Biochemist: How does a nanobody grip a site made mostly of leucines, prolines and other nonpolar side chains, with only a few charges? The target is a cyclase from the PVC group of bacteria.

Target sequence: MPHLLVHHKVKDFPTWKAGYDDHKHARDAAGLKELHLLQGAEDPNDVVLLFAAEDLGKMREFLGSDDLKDTMARLGVVPPPLLVELA

Starting nanobody: QVQLVESGGGLVQPGGSLRLSCVASGFTFSYGDSNWFRQAPGKEREFVAGVYGSGSLTYYADSVKGRFTVSRDDAKNTVYLQMNSLKPEDTGVYYCKRFRLERFEFLWGQGTQVTVSS

This is the structural model for those sequences.
Amino acid sequence: MPHLLVHHKVKDFPTWKAGYDDHKHARDAAGLKELHLLQGAEDPNDVVLLFAAEDLGKMREFLGSDDLKDTMARLGVVPPPLLVELA
Amino acid sequence: QVQLVESGGGLVQPGGSLRLSCVASGFTFSYGDSNWFRQAPGKEREFVAGVYGSGSLTYYADSVKGRFTVSRDDAKNTVYLQMNSLKPEDTGVYYCKRFRLERFEFLWGQGTQVTVSS
Repeated sequence: MPHLLVHHKVKDFPTWKAGYDDHKHARDAAGLKELHLLQGAEDPNDVVLLFAAEDLGKMREFLGSDDLKDTMARLGVVPPPLLVELA
Repeated sequence: QVQLVESGGGLVQPGGSLRLSCVASGFTFSYGDSNWFRQAPGKEREFVAGVYGSGSLTYYADSVKGRFTVSRDDAKNTVYLQMNSLKPEDTGVYYCKRFRLERFEFLWGQGTQVTVSS
């Protein structure tokens, strides 16, 4: 099953986390299942996520969507993200 | 030896265009992210553009959106930055940053100078 590894910094983890949780419906529609959500041991604003990806096409469409790009900006994600597709 | 080498910088007038290249050598490109950053004199290095995943996903800083296009050619192990409608504010050293999955590491190039001046 495909997986997606994400790392990015955020300006404020509690703010980001609240908005991330509110955005679950969009990830569900993209077939992304959160397996892990982790913070950096030395910097809690370093966020690492591992997802199972049911459908690479839906995932890639979501990752390129204006909804996600606008949401990341609004929630204080500091570009660039690391986005690694895994088998 | 594993390295990234940027090229294509130079002196150009406002409104001009440049195409930067970032060639990877010493490893076979596997799946990974490639980003362009720039640094103006006296400023912090800033994100410009990136291409991610399988190559169709791109992201741009607001300051360059609509003017710059990032792309890659996996057969040549090369990432490009097409810069159009250049402004004096785009002046700086442009760096390529690539993620290498085999070693779980980021690599940086040495940079290429872009100068936009009338």

Structural biologist: It must fit a greasy surface spanning helix, loop and strand while satisfying any polar groups it buries. Every structure and binding outcome here is computed, not measured. Numbering is sequential along each chain, not by an antibody scheme.

Biochemist: The binder's L101, in CDR3, grazes target V84 and L86. How would L101I change engagement?

Structural biologist: It weakens predicted engagement, and no reliable pose emerges. Such light contacts hardly explain that; perhaps branching near the backbone disturbs the loop.

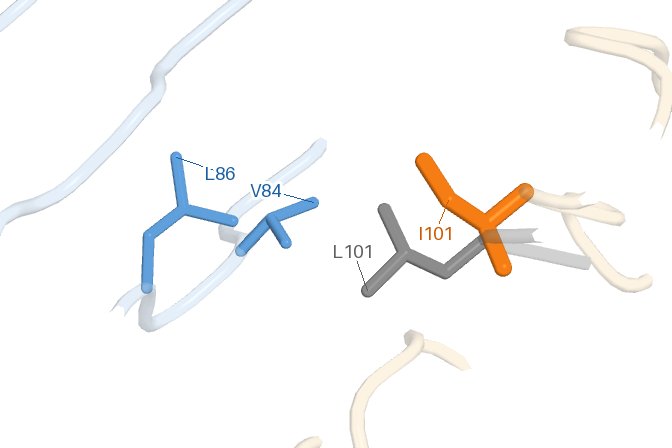
L101I laid onto the earlier pose, with the old side chain gray, the new one orange, and target V84 and L86 blue. Only one of the repeated predictions is pictured each time, with dashes for its possible hydrogen bonds; only those that persist from model to model count as bonds in the text.

Biochemist: In CDR2, Y52 rests against target L83. Should Y52R go into affinity maturation?

Structural biologist: No, it seems to undermine modelled binding severely, leaving the pose uncertain. A flexible, charged side chain probably suits this nonpolar patch poorly.

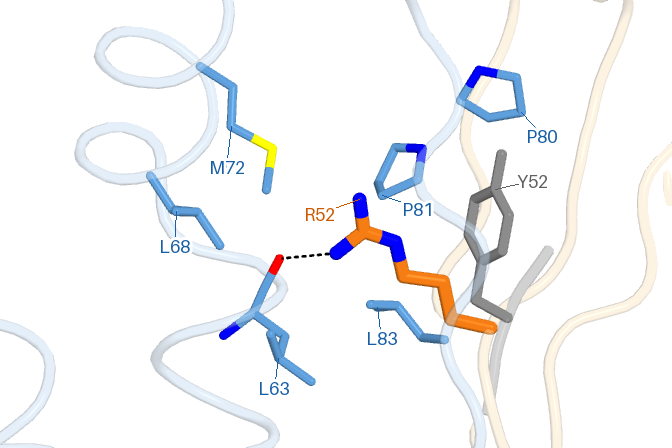
Y52R among target L63, L68, M72, P80, P81 and L83.

Biochemist: F104 in CDR3 contacts target L5. Where does F104L stand against the running best?

Structural biologist: Behind it in predicted binding, with no dependable pose. Leucine is still hydrophobic, so the ring's reach or flat face may matter.

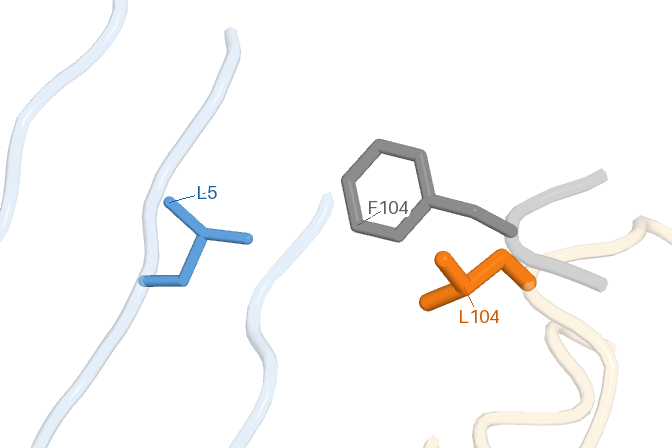
F104L beside target L5.

Biochemist: Y31 in CDR1 lies against target E85. What would Y31F do to engagement?

Structural biologist: It strengthens predicted engagement and becomes the running best. F31 has no persistent target contact, so the contacts don't explain why removing the hydroxyl helps.

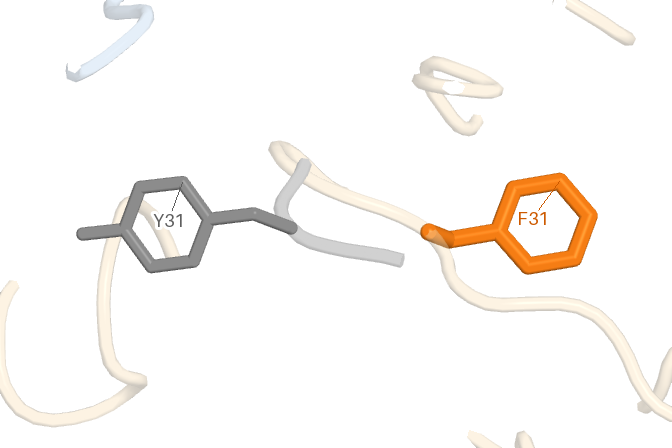
Y31F with the old binder laid onto the new pose and no target residue close enough to draw.

Biochemist: With F31 carried forward, the binder's Y52 touches target P80, P81 and L83. Is Y52I worth including?

Structural biologist: No, expected binding falls sharply. I52 keeps only L83, and the binder's D33 stops packing against that leucine. Hydrophobicity alone apparently cannot replace a ring that reaches the prolines.

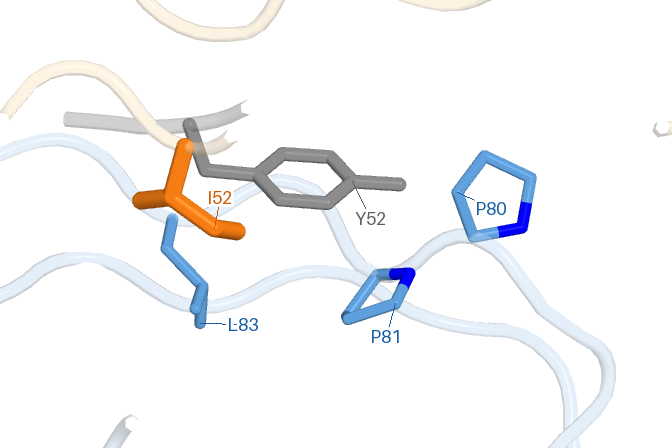
Y52I with target P80, P81 and L83.

Biochemist: The binder's L101 now just brushes target V84. Where does L101Y place?

Structural biologist: Far behind the running best in the predictions, without a trustworthy pose. The bulky ring may crowd or reshape CDR3.

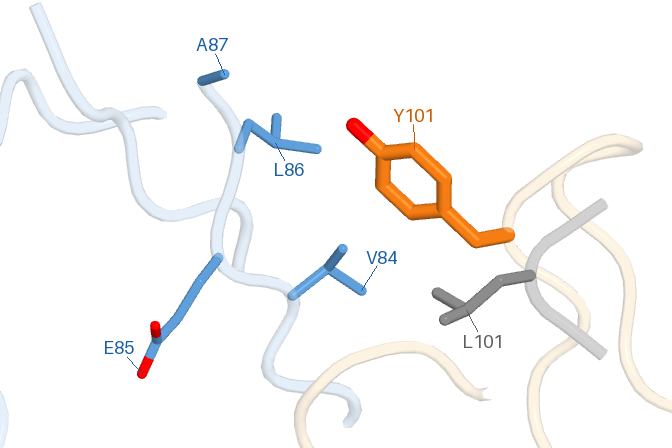
L101Y near target V84, E85, L86 and A87.

Biochemist: L57 in CDR2 meets target L63. How would L57A affect engagement?

Structural biologist: It greatly weakens modelled engagement, and the binder cannot be placed confidently. Alanine is probably too short to cover that helical leucine.

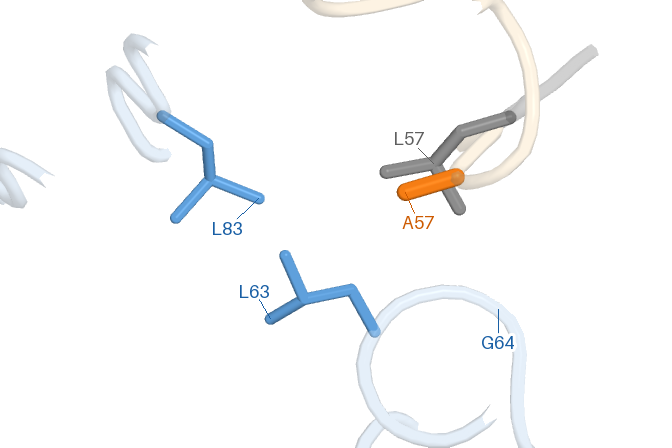
L57A with target L63, G64 and L83.

Biochemist: Should Y52N go forward, putting an amide where the binder's ring meets target P80, P81 and L83?

Structural biologist: No, predicted binding suffers badly. N52 holds no steady contact, likely because it is too small and polar for this patch.

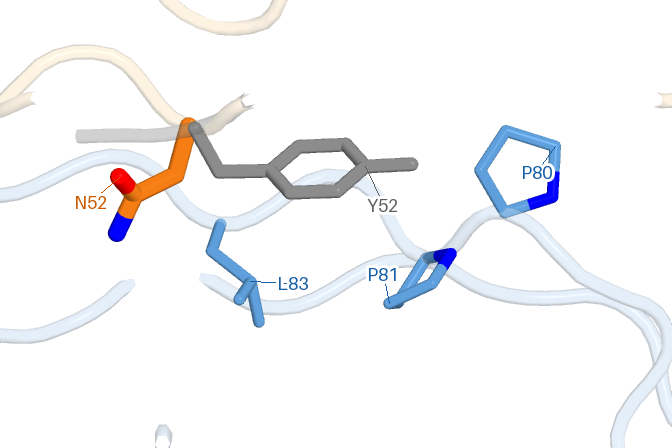
Y52N beside target P80, P81 and L83.

Biochemist: And where does Y52T stand, replacing that same ring?

Structural biologist: Far behind in computed binding. T52 only skims target L83, although the binder's L57 gains contact with target G64. That seems poor compensation for leaving the prolines.

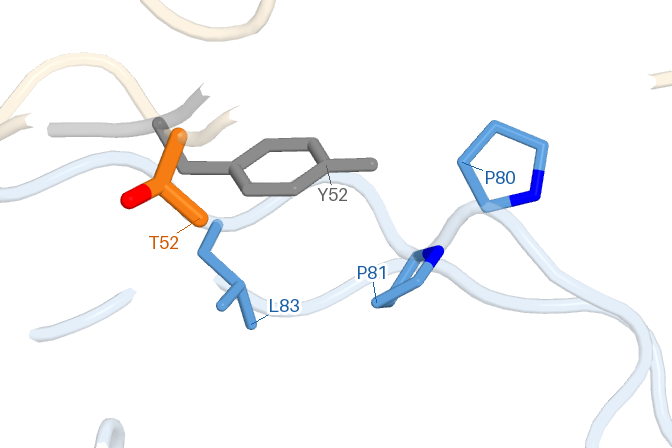
Y52T near target P80, P81 and L83.

Biochemist: D33 in CDR1 sits against target L82 and L83 and hydrogen-bonds to the L83 backbone. How would D33L alter engagement?

Structural biologist: Predicted engagement is much weaker, with no credible pose. A leucine side chain cannot make that hydrogen bond, which suggests this spot needs polarity despite its greasy neighbors.

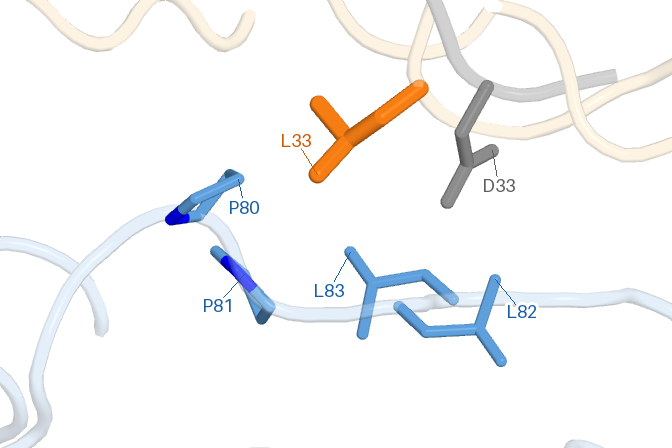
D33L with target P80, P81, L82 and L83.

Biochemist: F106 in CDR3 leans on target L82. Does F106W belong in the maturation round?

Structural biologist: No, it is predicted to hurt binding greatly. W106 still touches L82, so the contacts leave this unexplained; the larger ring may fit awkwardly.

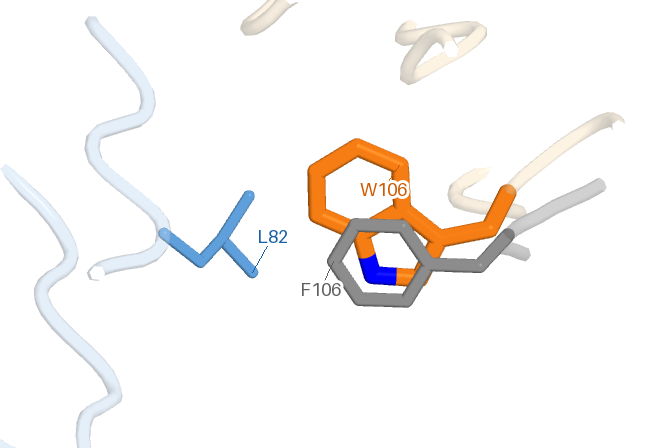
F106W beside target L82.

Biochemist: The binder's F31 has no stable partner, while D33 touches target L82 and L83 and bonds to the latter's backbone. Where does F31Y with D33N stand?

Structural biologist: Behind the running best, as modelled. Y31 regains target E85, and N33 preserves the packing and hydrogen bond. Undoing Y31F could account for the loss, so asparagine itself may not be to blame.

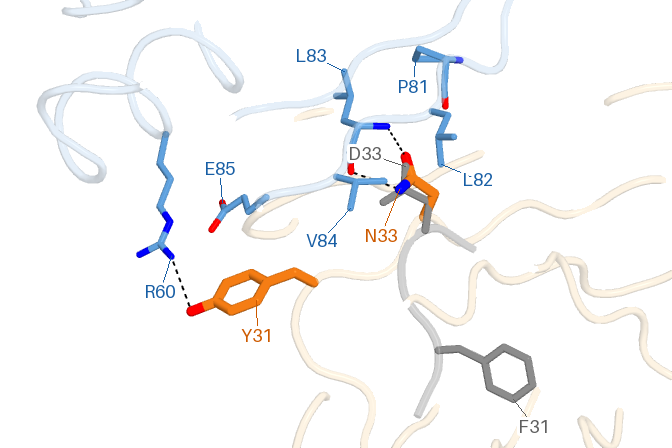
D33N and F31Y with target R60 and P81 through E85.

Biochemist: T58 in CDR2 makes a backbone hydrogen bond to target K69, and the binder's L101 grazes target V84. How would T58I plus L101F change engagement?

Structural biologist: They sharply weaken expected engagement, and no convincing pose results. Their effects can't be separated, though the earlier replacements of L101 make that position suspect.

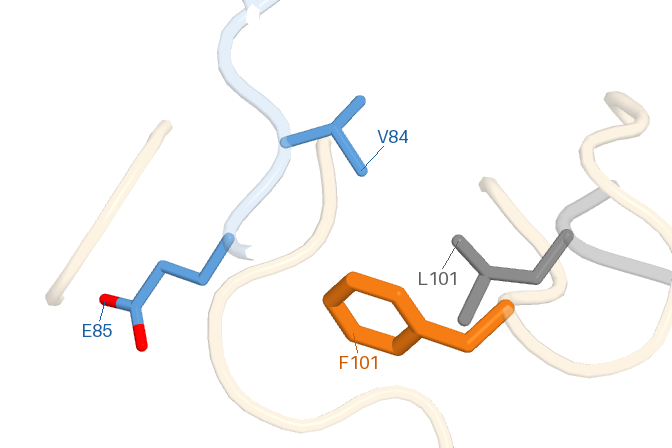
L101F near target V84 and E85.

Biochemist: Should T58Y go in alone, at the residue whose backbone bonds to target K69?

Structural biologist: It's optional: predicted binding is about the same, and the running best keeps threonine. Y58 has no lasting target contact, suggesting that this hydrogen bond is dispensable.

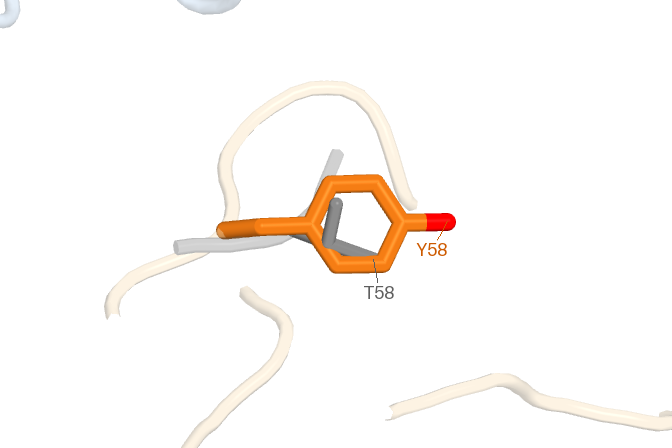
T58Y, with no target residue near enough to draw.

Biochemist: Y52K trades the binder's ring on target P80, P81 and L83 for a long, charged chain. Where does that variant land?

Structural biologist: Far behind in predicted binding. K52 hydrogen-bonds to the P81 backbone and the binder's L101 gains target L86, but D33 loses its packing on L83. The new contacts apparently cannot replace the aromatic surface.

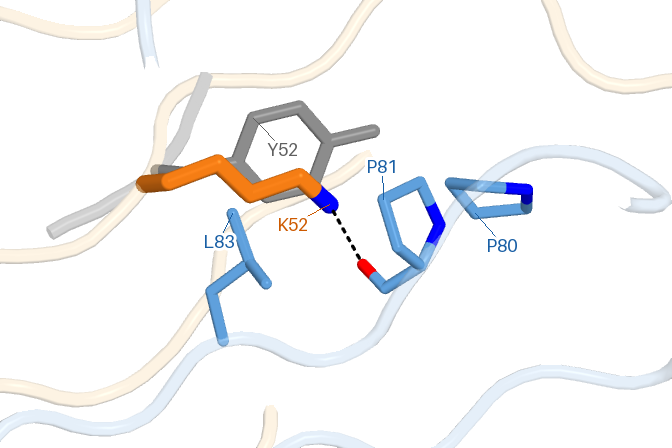
Y52K with target P80, P81 and L83.

Biochemist: Y59 in CDR2 covers target K69, M72 and P81, while the binder's F104 meets target L5. What would Y59D with F104I do to engagement?

Structural biologist: They weaken it in the model. Neither new residue keeps a steady contact. Losing either ring could be responsible, and F104L already points to a cost at 104.

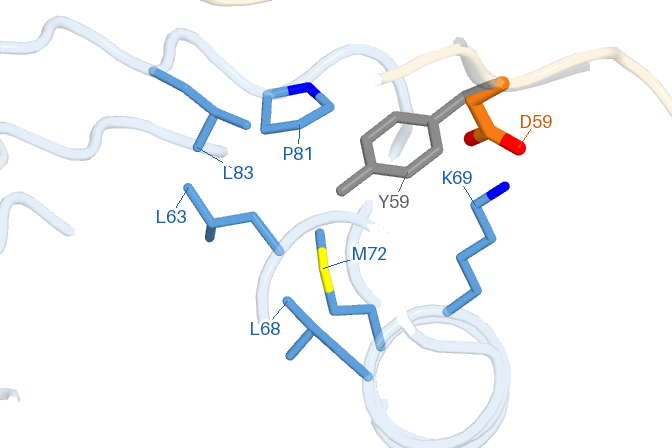
Y59D among target L63, L68, K69, M72, P81 and L83.

Biochemist: Should D33L and Y52N go in together, replacing the binder's hydrogen-bond partner for target L83 and its ring on the prolines?

Structural biologist: No, computed binding drops steeply and the pose is unresolved. Each is damaging alone, and neither appears to rescue the other.

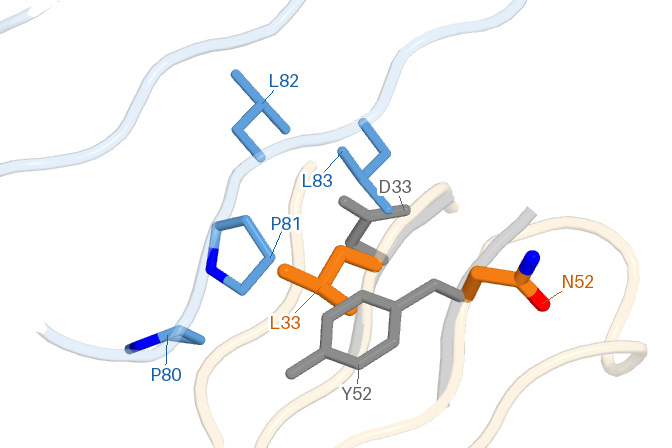
D33L and Y52N laid onto the earlier pose, with target P80, P81, L82 and L83.

Biochemist: The binder's L57 touches target L63, and its Y59 touches target K69, M72 and P81. Where does L57V with Y59W stand?

Structural biologist: Ahead in predicted binding, so it becomes the running best. V57 keeps L63 and adds target R60. W59 lies against K69 and M72 and hydrogen-bonds to the L63 backbone. Valine plausibly retains enough bulk where alanine does not, while the indole offers both a broad face and an NH donor. Neither mutation can be credited alone.

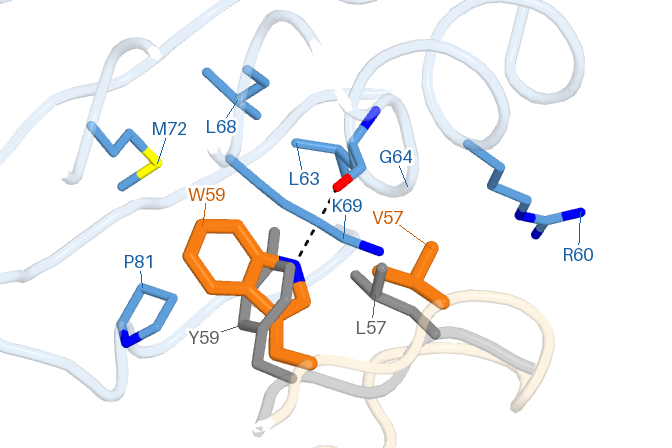
Y59W and L57V with target R60, L63, G64, L68, K69, M72 and P81.

Biochemist: Which design is best overall?

Structural biologist: The one carrying Y31F, L57V and Y59W. Its predicted binding is far better than the starting design's, with moderate confidence in the interface.

Final nanobody: QVQLVESGGGLVQPGGSLRLSCVASGFTFSFGDSNWFRQAPGKEREFVAGVYGSGSVTWYADSVKGRFTVSRDDAKNTVYLQMNSLKPEDTGVYYCKRFRLERFEFLWGQGTQVTVSS

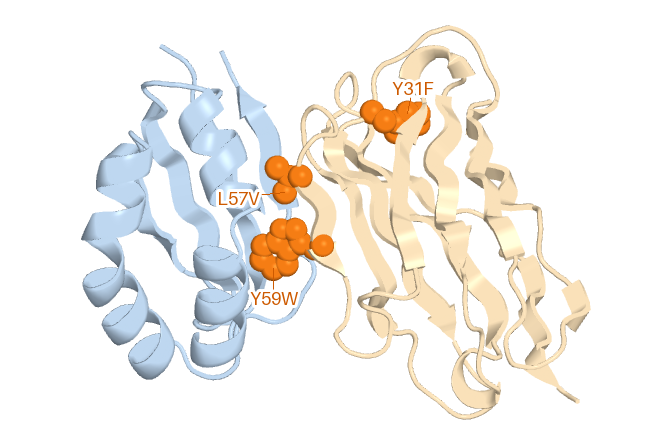
The final complex, with the target pale blue, the binder pale orange and side chains that differ from the start as orange spheres.

Biochemist: So what does this target want from a binder?

Structural biologist: The predictions favor aromatic cover for its nonpolar surface, plus hydrogen bonds to its backbone. That means binder Y52 on target L83, a small polar residue such as D33 bonding to the L83 backbone, and phenylalanines at 104 and 106 against target L5 and L82. On the helical side they favor the binder's aliphatic V57 paired with aromatic W59. They also prefer F31 and L101, for reasons the contacts don't reveal, and tolerate tyrosine at 58.

Other binder contacts remain untested: N35, F37 and F47 around target P80, F99 on target L82 and V84, and S54 hydrogen-bonding to target R60.

The predictions argue against smaller or charged residues at 52, leucine at 33, alanine at 57, losing the ring at 104, and isoleucine or aromatics at 101. Extra bulk is no general remedy either, since tryptophan features in the best design at 59 but fares badly at 106.